A VH/VL binder for an Arm DNA-binding domain-containing protein, step by step

The target is an Arm DNA-binding domain-containing protein from Prevotella dentalis, possibly one domain of it: MTSMQTQLFISAITCNFNLRRPKVDKPTNVYCVIYQNGKQHYFATGLKVMPEQWNKKKQIAMVSNTLTTLDNRNNNILNDKIKQLKGYYQEYIDYLCNNPDDTDKLYKFIYRDI
The starting binder is an antibody Fv, with residues numbered in order along each chain: VH: QVQLVQSGAEVKKPGSSVKVSCKASGYSISDYALHWVRQAPGQGLEWIGYIYLEVGTIEYNQKFKDKATITADESTNTAYMELSSLRSEDTAVYYCARAYDPLAYWGQGTLVTVSS VL: DIQMTQSPSTLSASVGDRVTITCSASSSQELVHWYQQKPGKAPKLLIYTVSNLASGVPARFSGSGSGTEFTLTISSLQPDDFATYYCHQFDGDESTFGQGTKVEVK

The two are predicted to dock like this:
Amino acid sequence: MTSMQTQLFISAITCNFNLRRPKVDKPTNVYCVIYQNGKQHYFATGLKVMPEQWNKKKQIAMVSNTLTTLDNRNNNILNDKIKQLKGYYQEYIDYLCNNPDDTDKLYKFIYRDI
Amino acid sequence: QVQLVQSGAEVKKPGSSVKVSCKASGYSISDYALHWVRQAPGQGLEWIGYIYLEVGTIEYNQKFKDKATITADESTNTAYMELSSLRSEDTAVYYCARAYDPLAYWGQGTLVTVSS
Amino acid sequence: DIQMTQSPSTLSASVGDRVTITCSASSSQELVHWYQQKPGKAPKLLIYTVSNLASGVPARFSGSGSGTEFTLTISSLQPDDFATYYCHQFDGDESTFGQGTKVEVK
Repeated sequence: MTSMQTQLFISAITCNFNLRRPKVDKPTNVYCVIYQNGKQHYFATGLKVMPEQWNKKKQIAMVSNTLTTLDNRNNNILNDKIKQLKGYYQEYIDYLCNNPDDTDKLYKFIYRDI
Repeated sequence: QVQLVQSGAEVKKPGSSVKVSCKASGYSISDYALHWVRQAPGQGLEWIGYIYLEVGTIEYNQKFKDKATITADESTNTAYMELSSLRSEDTAVYYCARAYDPLAYWGQGTLVTVSS
Repeated sequence: DIQMTQSPSTLSASVGDRVTITCSASSSQELVHWYQQKPGKAPKLLIYTVSNLASGVPARFSGSGSGTEFTLTISSLQPDDFATYYCHQFDGDESTFGQGTKVEVK
């Protein structure tokens, strides 16, 4: 029972990055959204991206020679934060493999500075 | 650990300016947004603006955009807020606070008194 | 232009009372925080992201809510809990505090 049910439960947990206001013509906040137990949990990245520079499928901000130096710099910072938060998410998932009922630890793993 | 230490109280005349400092220790001031918040005597908290050096962003509450100027110096790990054209209604305690989104760390506050 | 409206503005209570403070947002919010402030002191983060207790905050404090309505509850008021409480949101453009709720001795 428990090993298969644990794997199914954990595999249903997801981590995505969404724009706060995906249709505006200005930089907008990027949020880490973790779906767990029928509820969405939101975590601010503290960083913004122009919606036209966001790749929703790849979950990254564009970096290219057609963008300004400042946009590329800020988009790289955002992409590094996304990588960091995905790492924290994976640590949480690994933790749940041995502690499947301890889902209230999510925020401790993602918001480590609080 | 993380601390925000602000400059001392100021007494100013109307029409003058004041510059309040907020020195961070335990982290690099460039890594997080640093907010300024004021509280007039007996009143609630009022957001002024923030600076986030890593991404080069400075944002102001519209009410304060012609009153406050927020800057920072990475070499001294210190943020500054300058208030210009002071009036008696600018009398308040001014706080700096570090955010990830929640304002988790606060300075001790700086009382600015504007009186003739 | 997000507004946060707290209720009540002032609350008289005795030690041991259950205290409930509400905060109404003018639009749907996800990242709502609560702060405690005592006279002459800086505000202190109490609850972050609706329901999570900050480090060192006693278990008698709890937060709840979604959409536009949020609640701070103190299950059994202690002498240390007489203070002013603020709700707060930051949408990346604007930071908005509620006007505050003063919890005072009955």
Every structure and every effect on binding described here is computed; none has been measured.

1. The starting design is the first reference, the name used here for the best design so far. VH A104, in CDR-H3, has no steady contact with the target. Is VH A104→N a neutral change as far as binding goes? No, it's beneficial: binding is predicted to improve, and the edit joins the reference. N104 now lightly touches target residues D113 and I114. The longer, polar side chain probably helps by reaching the target where alanine could not. That can't be the whole story, though, because VH Y32 and Y105 each lose a hydrogen bond at D113 in the same model.

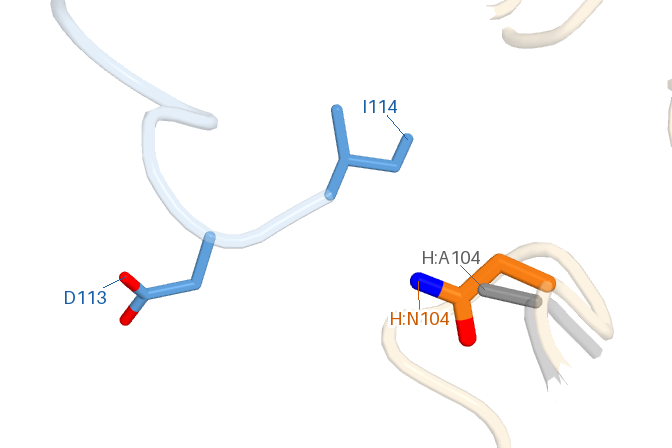
VH A104→N beside target residues D113 and I114, with the old side chain in gray, the new one in orange and the target in blue. Here and below, any dashes link polar atoms that lie close in one sampled model; the discussion ignores those that don't recur across predictions.

2. VH E54 sits in CDR-H2, where its backbone hydrogen-bonds to target R73 and its side chain packs against I77. Is swapping its negative charge for a positive one, VH E54→K, likely to be harmful to binding? No, it's likely beneficial: the design is predicted to bind better, and K54 is carried forward. Yet the new lysine makes the same two contacts as the old glutamate. Nothing in them explains the gain, so it is best taken as a result without a clear cause.

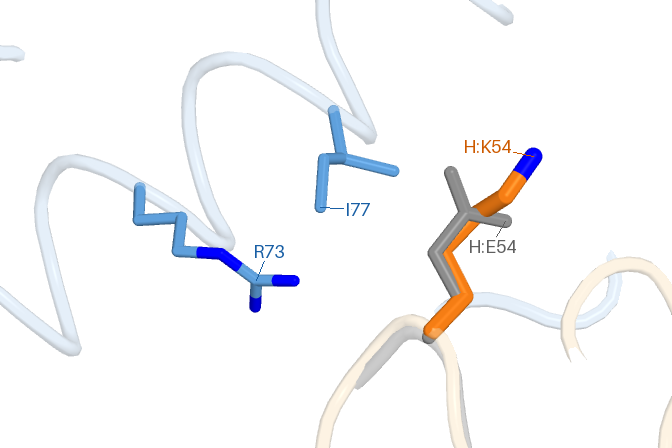
VH E54→K beside target residues R73 and I77.

3. VL S51 lies in CDR-L2 and makes no steady contact with the target. Real talk, is VL S51→D bad news for binding? No, it's neutral news: predicted binding stays about the same, and the reference keeps its serine. The aspartate does find a partner, a salt bridge with target K39. Why no benefit? Perhaps because both charges must give up some of their contact with water to pair, which can cancel much of the gain at a protein surface.

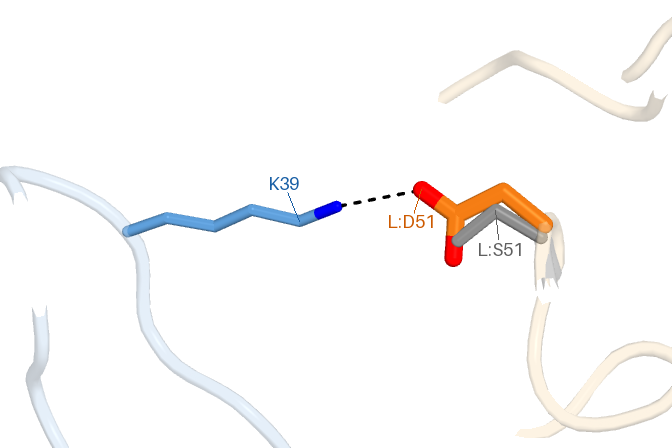
VL S51→D beside target residue K39.

4. Now three edits arrive together: VH K54→W, VH N104→Y and VL Q29→E. In the reference, K54 has its backbone hydrogen bond to R73 and its packing on I77, N104 packs on I114, and VL Q29, in CDR-L1, hydrogen-bonds to R20. I'm curious whether this trio leaves the target bound more firmly than the reference does. No, far less firmly, by prediction, and the reference stands. The model can't place the new side chains with confidence, so there are no new contacts to interpret. Two of the edits bring in much bulkier aromatic groups, which may not fit, but the trio can't be untangled.

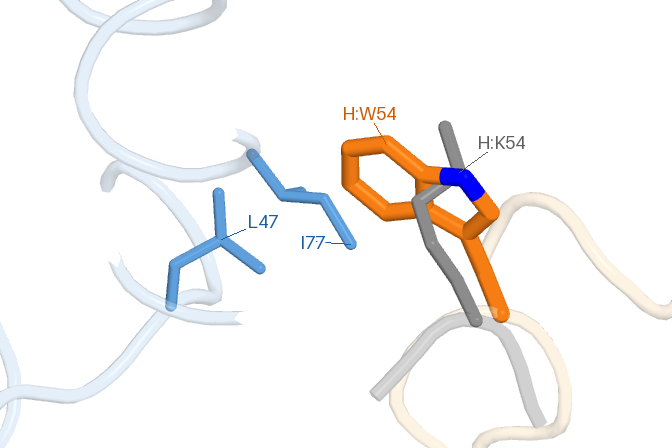
VH K54→W, one of the three edits, beside target residues L47 and I77.

5. Three more edits come as a group: VH Y32→K, VH Y100→D and VL D93→W. Y32, in CDR-H1, only grazes D113. Y100, in CDR-H3, packs on Y111, D113 and I114. VL D93, in CDR-L3, forms salt bridges with K26 and K48. Is this a neutral change as far as binding goes? No, it's detrimental, with a large predicted loss, and the reference is unchanged. There are new contacts all the same. K32 pairs with D113, though it sits near the like-charged K81, and W93 packs on R21, V24, K26 and P27 and hydrogen-bonds to the backbone of P27. D100, however, only grazes T45 and G46. Losing the tyrosine's broad packing may be costly, but this step can't isolate it.

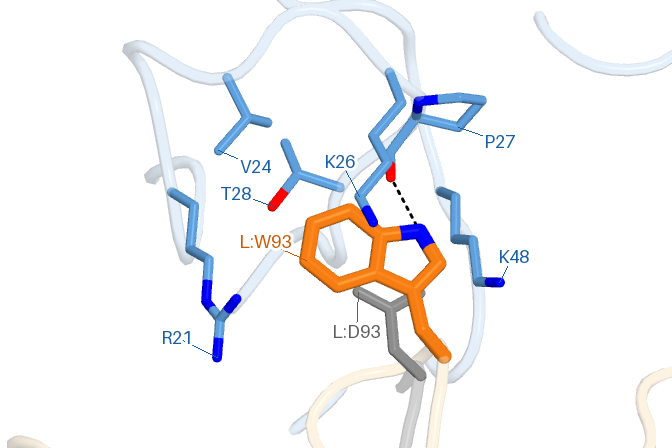
VL D93→W, one of the three edits, beside target residues R21, V24, K26, P27, T28 and K48.

6. Take VH Y100 alone, still packed on Y111, D113 and I114. Is VH Y100→W, one aromatic for a larger one, likely to be harmful to binding? Yes, likely harmful: predicted binding drops, and Y100 stays in the reference. The tryptophan packs on K81 and Y111 but gives up D113 and I114. The bulkier ring system probably can't settle into the space that tyrosine fills.

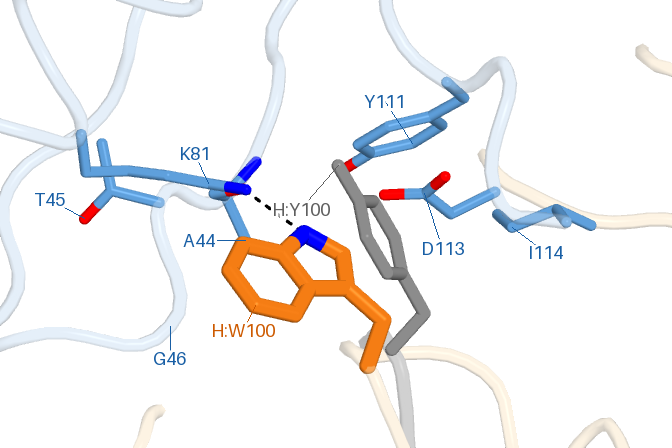
VH Y100→W beside target residues A44, T45, G46, K81, Y111, D113 and I114.

7. Next come VH Y32→W, VH Y52→G and VL S28→T. Y32 grazes D113, Y52 in CDR-H2 packs on L47, and VL S28 in CDR-L1 grazes R20. Real talk, is this set bad news for binding? Yes, binding is predicted to suffer badly, and none of the three is kept. W32 does pack on D113, but G52 and T28 make no steady contact, and both the K54 backbone bond to R73 and the N104 packing on I114 vanish. Glycine has no side chain to cover L47, which is a plausible part of the loss, though the edits were not tested apart.

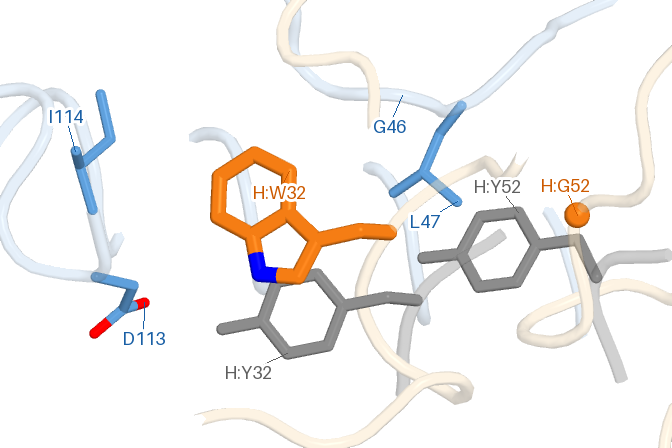
VH Y32→W and VH Y52→G beside target residues G46, L47, D113 and I114.

8. Back to VH K54, with its backbone bond to R73 and its side chain on I77. Does VH K54→P leave the target bound more firmly than the reference does? No, much less firmly, the prediction says, so lysine remains. The backbone bond to R73 survives, but the packing on I77 goes. So do contacts farther off: N104 with I114, VL Y48 with Y111, and VL D91 with R21. Proline is short and rigid, so it probably can't cover I77 and may also strain the loop.

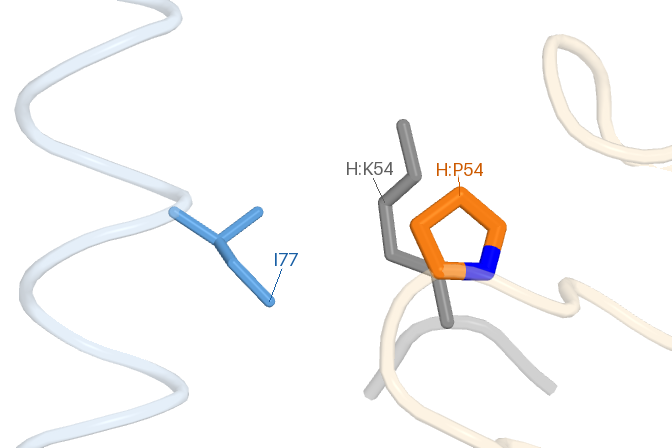
VH K54→P beside target residue I77.

9. VH Y100 packs on Y111, D113 and I114. Is VH Y100→D, made on its own, a neutral change as far as binding goes? No, it's strongly detrimental in the prediction, and the tyrosine stays. The aspartate ends up close to D113, negative beside negative. Y32 gains a hydrogen bond to D113, but R98 loses its bond to that residue's backbone and N104 no longer packs on I114. The likely reason is that an aromatic surface has been traded for a repelling charge.

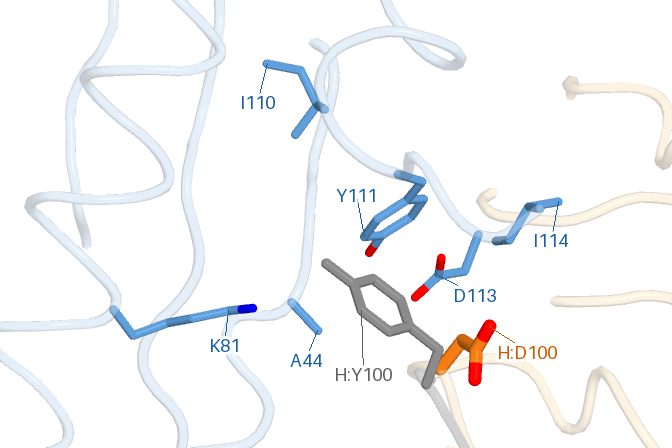
VH Y100→D beside target residues A44, K81, I110, Y111, D113 and I114.

10. VH Y52 packs on L47. Is VH Y52→F, which removes only the hydroxyl, likely to be harmful to binding? No, likely neutral: predicted binding is about the same, and the reference keeps tyrosine. F52 still packs on L47, which suggests that the ring does the work here and the hydroxyl adds little. The model also drops R98's bond to D113 and N104's packing on I114, with no visible penalty.

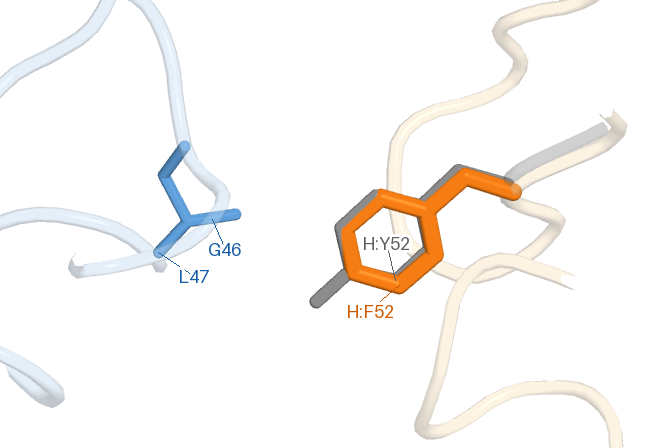
VH Y52→F beside target residues G46 and L47.

11. VH R98, at the start of CDR-H3, uses its side chain to hydrogen-bond to the backbone of D113. Real talk, is VH R98→V bad news for binding? Yes, binding is predicted to suffer heavily, and the arginine stays. V98 has no steady contact, and its neighbors shift: Y100 turns from Y111 toward N29 and G46, D101 leaves A44, and V55 leaves N74. Valine can't make the arginine's hydrogen bond. Still, step 10 loses that bond at no cost, so the wider disturbance probably matters more.

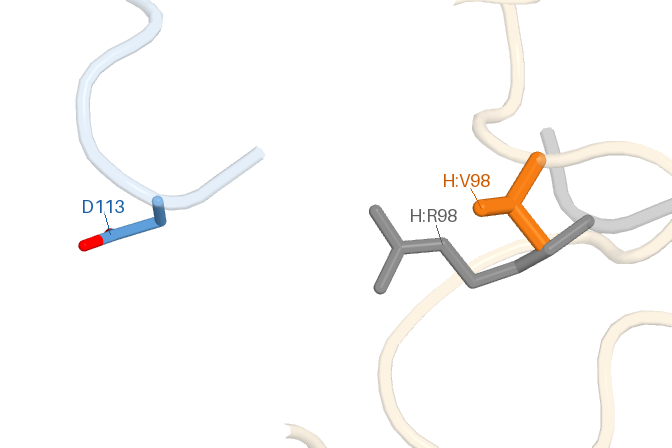
VH R98→V beside target residue D113.

12. Three edits again: VH A33→Q, VH G56→T and VL D93→N. A33 in CDR-H1 and G56 in CDR-H2 make no steady contact, while VL D93 holds salt bridges with K26 and K48. Is the target now bound more firmly than by the reference? Yes, more firmly, by prediction, and all three edits are carried forward. The Q33 side chain hydrogen-bonds to the backbone of G46, T56 lightly touches L70 and R73, and N93 hydrogen-bonds to K48 and to the backbone of P27. Elsewhere, Y32 now packs on D113, Y100 hydrogen-bonds to K81, and the backbone of VL S28 bonds to R20. New polar contacts probably outweigh the lost salt bridges, but the credit belongs to the group.

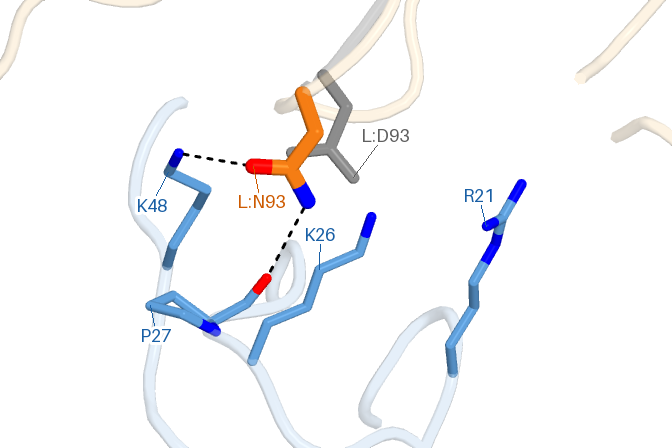
VL D93→N, one of the three edits, beside target residues R21, K26, P27 and K48.

13. VL D91, in CDR-L3, forms a salt bridge with R21, and its backbone hydrogen-bonds to N29. Is VL D91→I a neutral change as far as binding goes? No, it's detrimental: predicted binding falls, and the aspartate stays. I91 packs on R20 instead. Y32, V55 and D101 of VH each pick up a contact, while VH Y50 and VL G92 lose their hydrogen bonds to K48 and VL L31 leaves A44. A greasy side chain can't answer the charge on R21, which is probably the main cost.

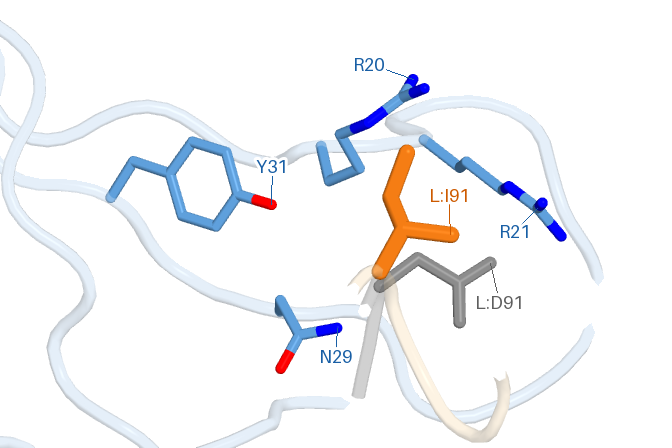
VL D91→I beside target residues R20, R21, N29 and Y31.

14. Consider VH Y32→E, VH N104→S and VL Y48→S together. Y32 packs on D113 and hydrogen-bonds to its backbone, N104 grazes I114, and VL Y48, a framework residue, packs on Y107, Y111 and I114. Is the set likely to be harmful to binding? Yes, likely very harmful, and the reference is untouched. S104 still grazes I114, but E32 and S48 have no steady contact. Serine is too small to replace the tyrosine's ring, a likely contributor, though the shares can't be divided.

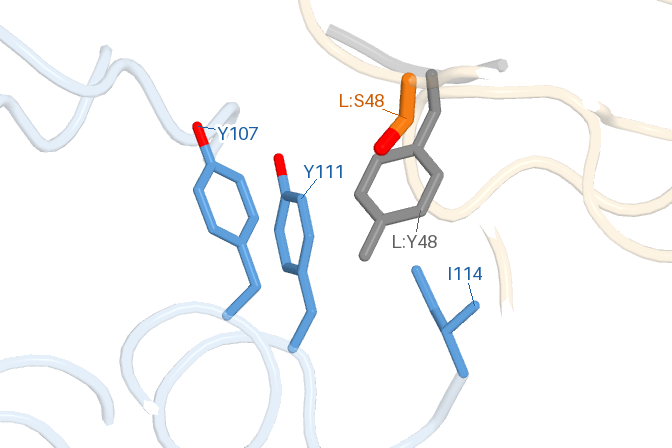
VL Y48→S, one of the three edits, beside target residues Y107, Y111 and I114.

15. The backbone of VL S28 hydrogen-bonds to R20. Real talk, is VL S28→R bad news for binding? No, it's neutral news: predicted binding is about the same, and serine stays. R28 only grazes R20, VL D91 now packs on R20, and VH loses Y32's packing on D113 and R98's bond to it. An arginine facing another arginine has little to gain, since like charges repel.

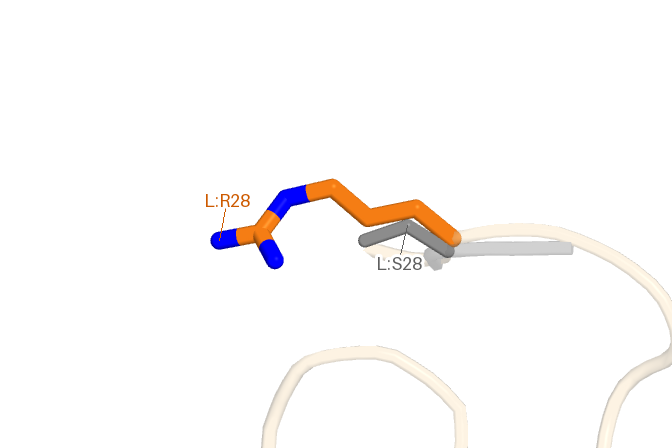
VL S28→R, with no target residue close enough to be drawn.

The best design is therefore the reference from step 12, carrying VH A33→Q, E54→K, G56→T and A104→N with VL D93→N. It is predicted to bind far better than the start.
Final design: VH: QVQLVQSGAEVKKPGSSVKVSCKASGYSISDYQLHWVRQAPGQGLEWIGYIYLKVTTIEYNQKFKDKATITADESTNTAYMELSSLRSEDTAVYYCARAYDPLNYWGQGTLVTVSS VL: DIQMTQSPSTLSASVGDRVTITCSASSSQELVHWYQQKPGKAPKLLIYTVSNLASGVPARFSGSGSGTEFTLTISSLQPDDFATYYCHQFDGNESTFGQGTKVEVK

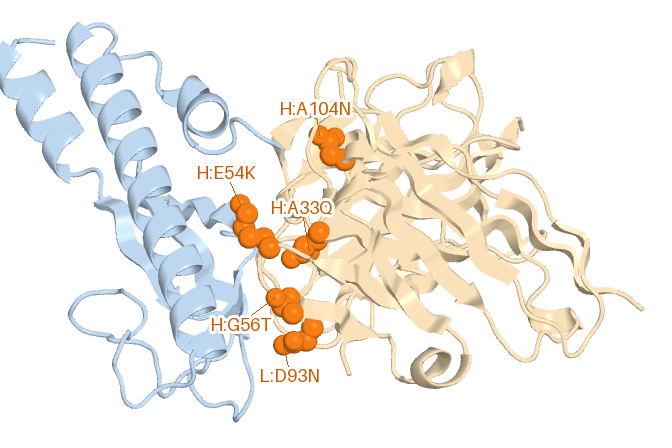
The whole final complex, with the target in pale blue, the binder in pale orange and the side chains that differ from the start as orange spheres.

What, then, does this target want from a binder? The predictions favor aromatic side chains against its hydrophobic and aromatic patches. VH 100 wants tyrosine specifically: tryptophan is worse and aspartate much worse. VH 52 needs a ring over L47, and phenylalanine serves as well as tyrosine. Keeping tyrosine at VL 48, against Y107, Y111 and I114, looks wise, though its loss was tested only in company.

The target's basic residues call for acidic or polar partners. VL D91 answers R21 and should stay acidic, not greasy. At VL 93, asparagine came in with a winning group and tryptophan with a losing one, so a polar side chain is the safer choice. VH R98 should stay. VH 54 favors lysine over glutamate and rejects proline. VH 104 favors asparagine over alanine. VH 32 is best left as tyrosine, since tryptophan, lysine and glutamate appeared only in losing groups.

Avoid negative charge beside D113, and don't expect much from a new charge at VL 51 or VL 28, where a lone edit changes little.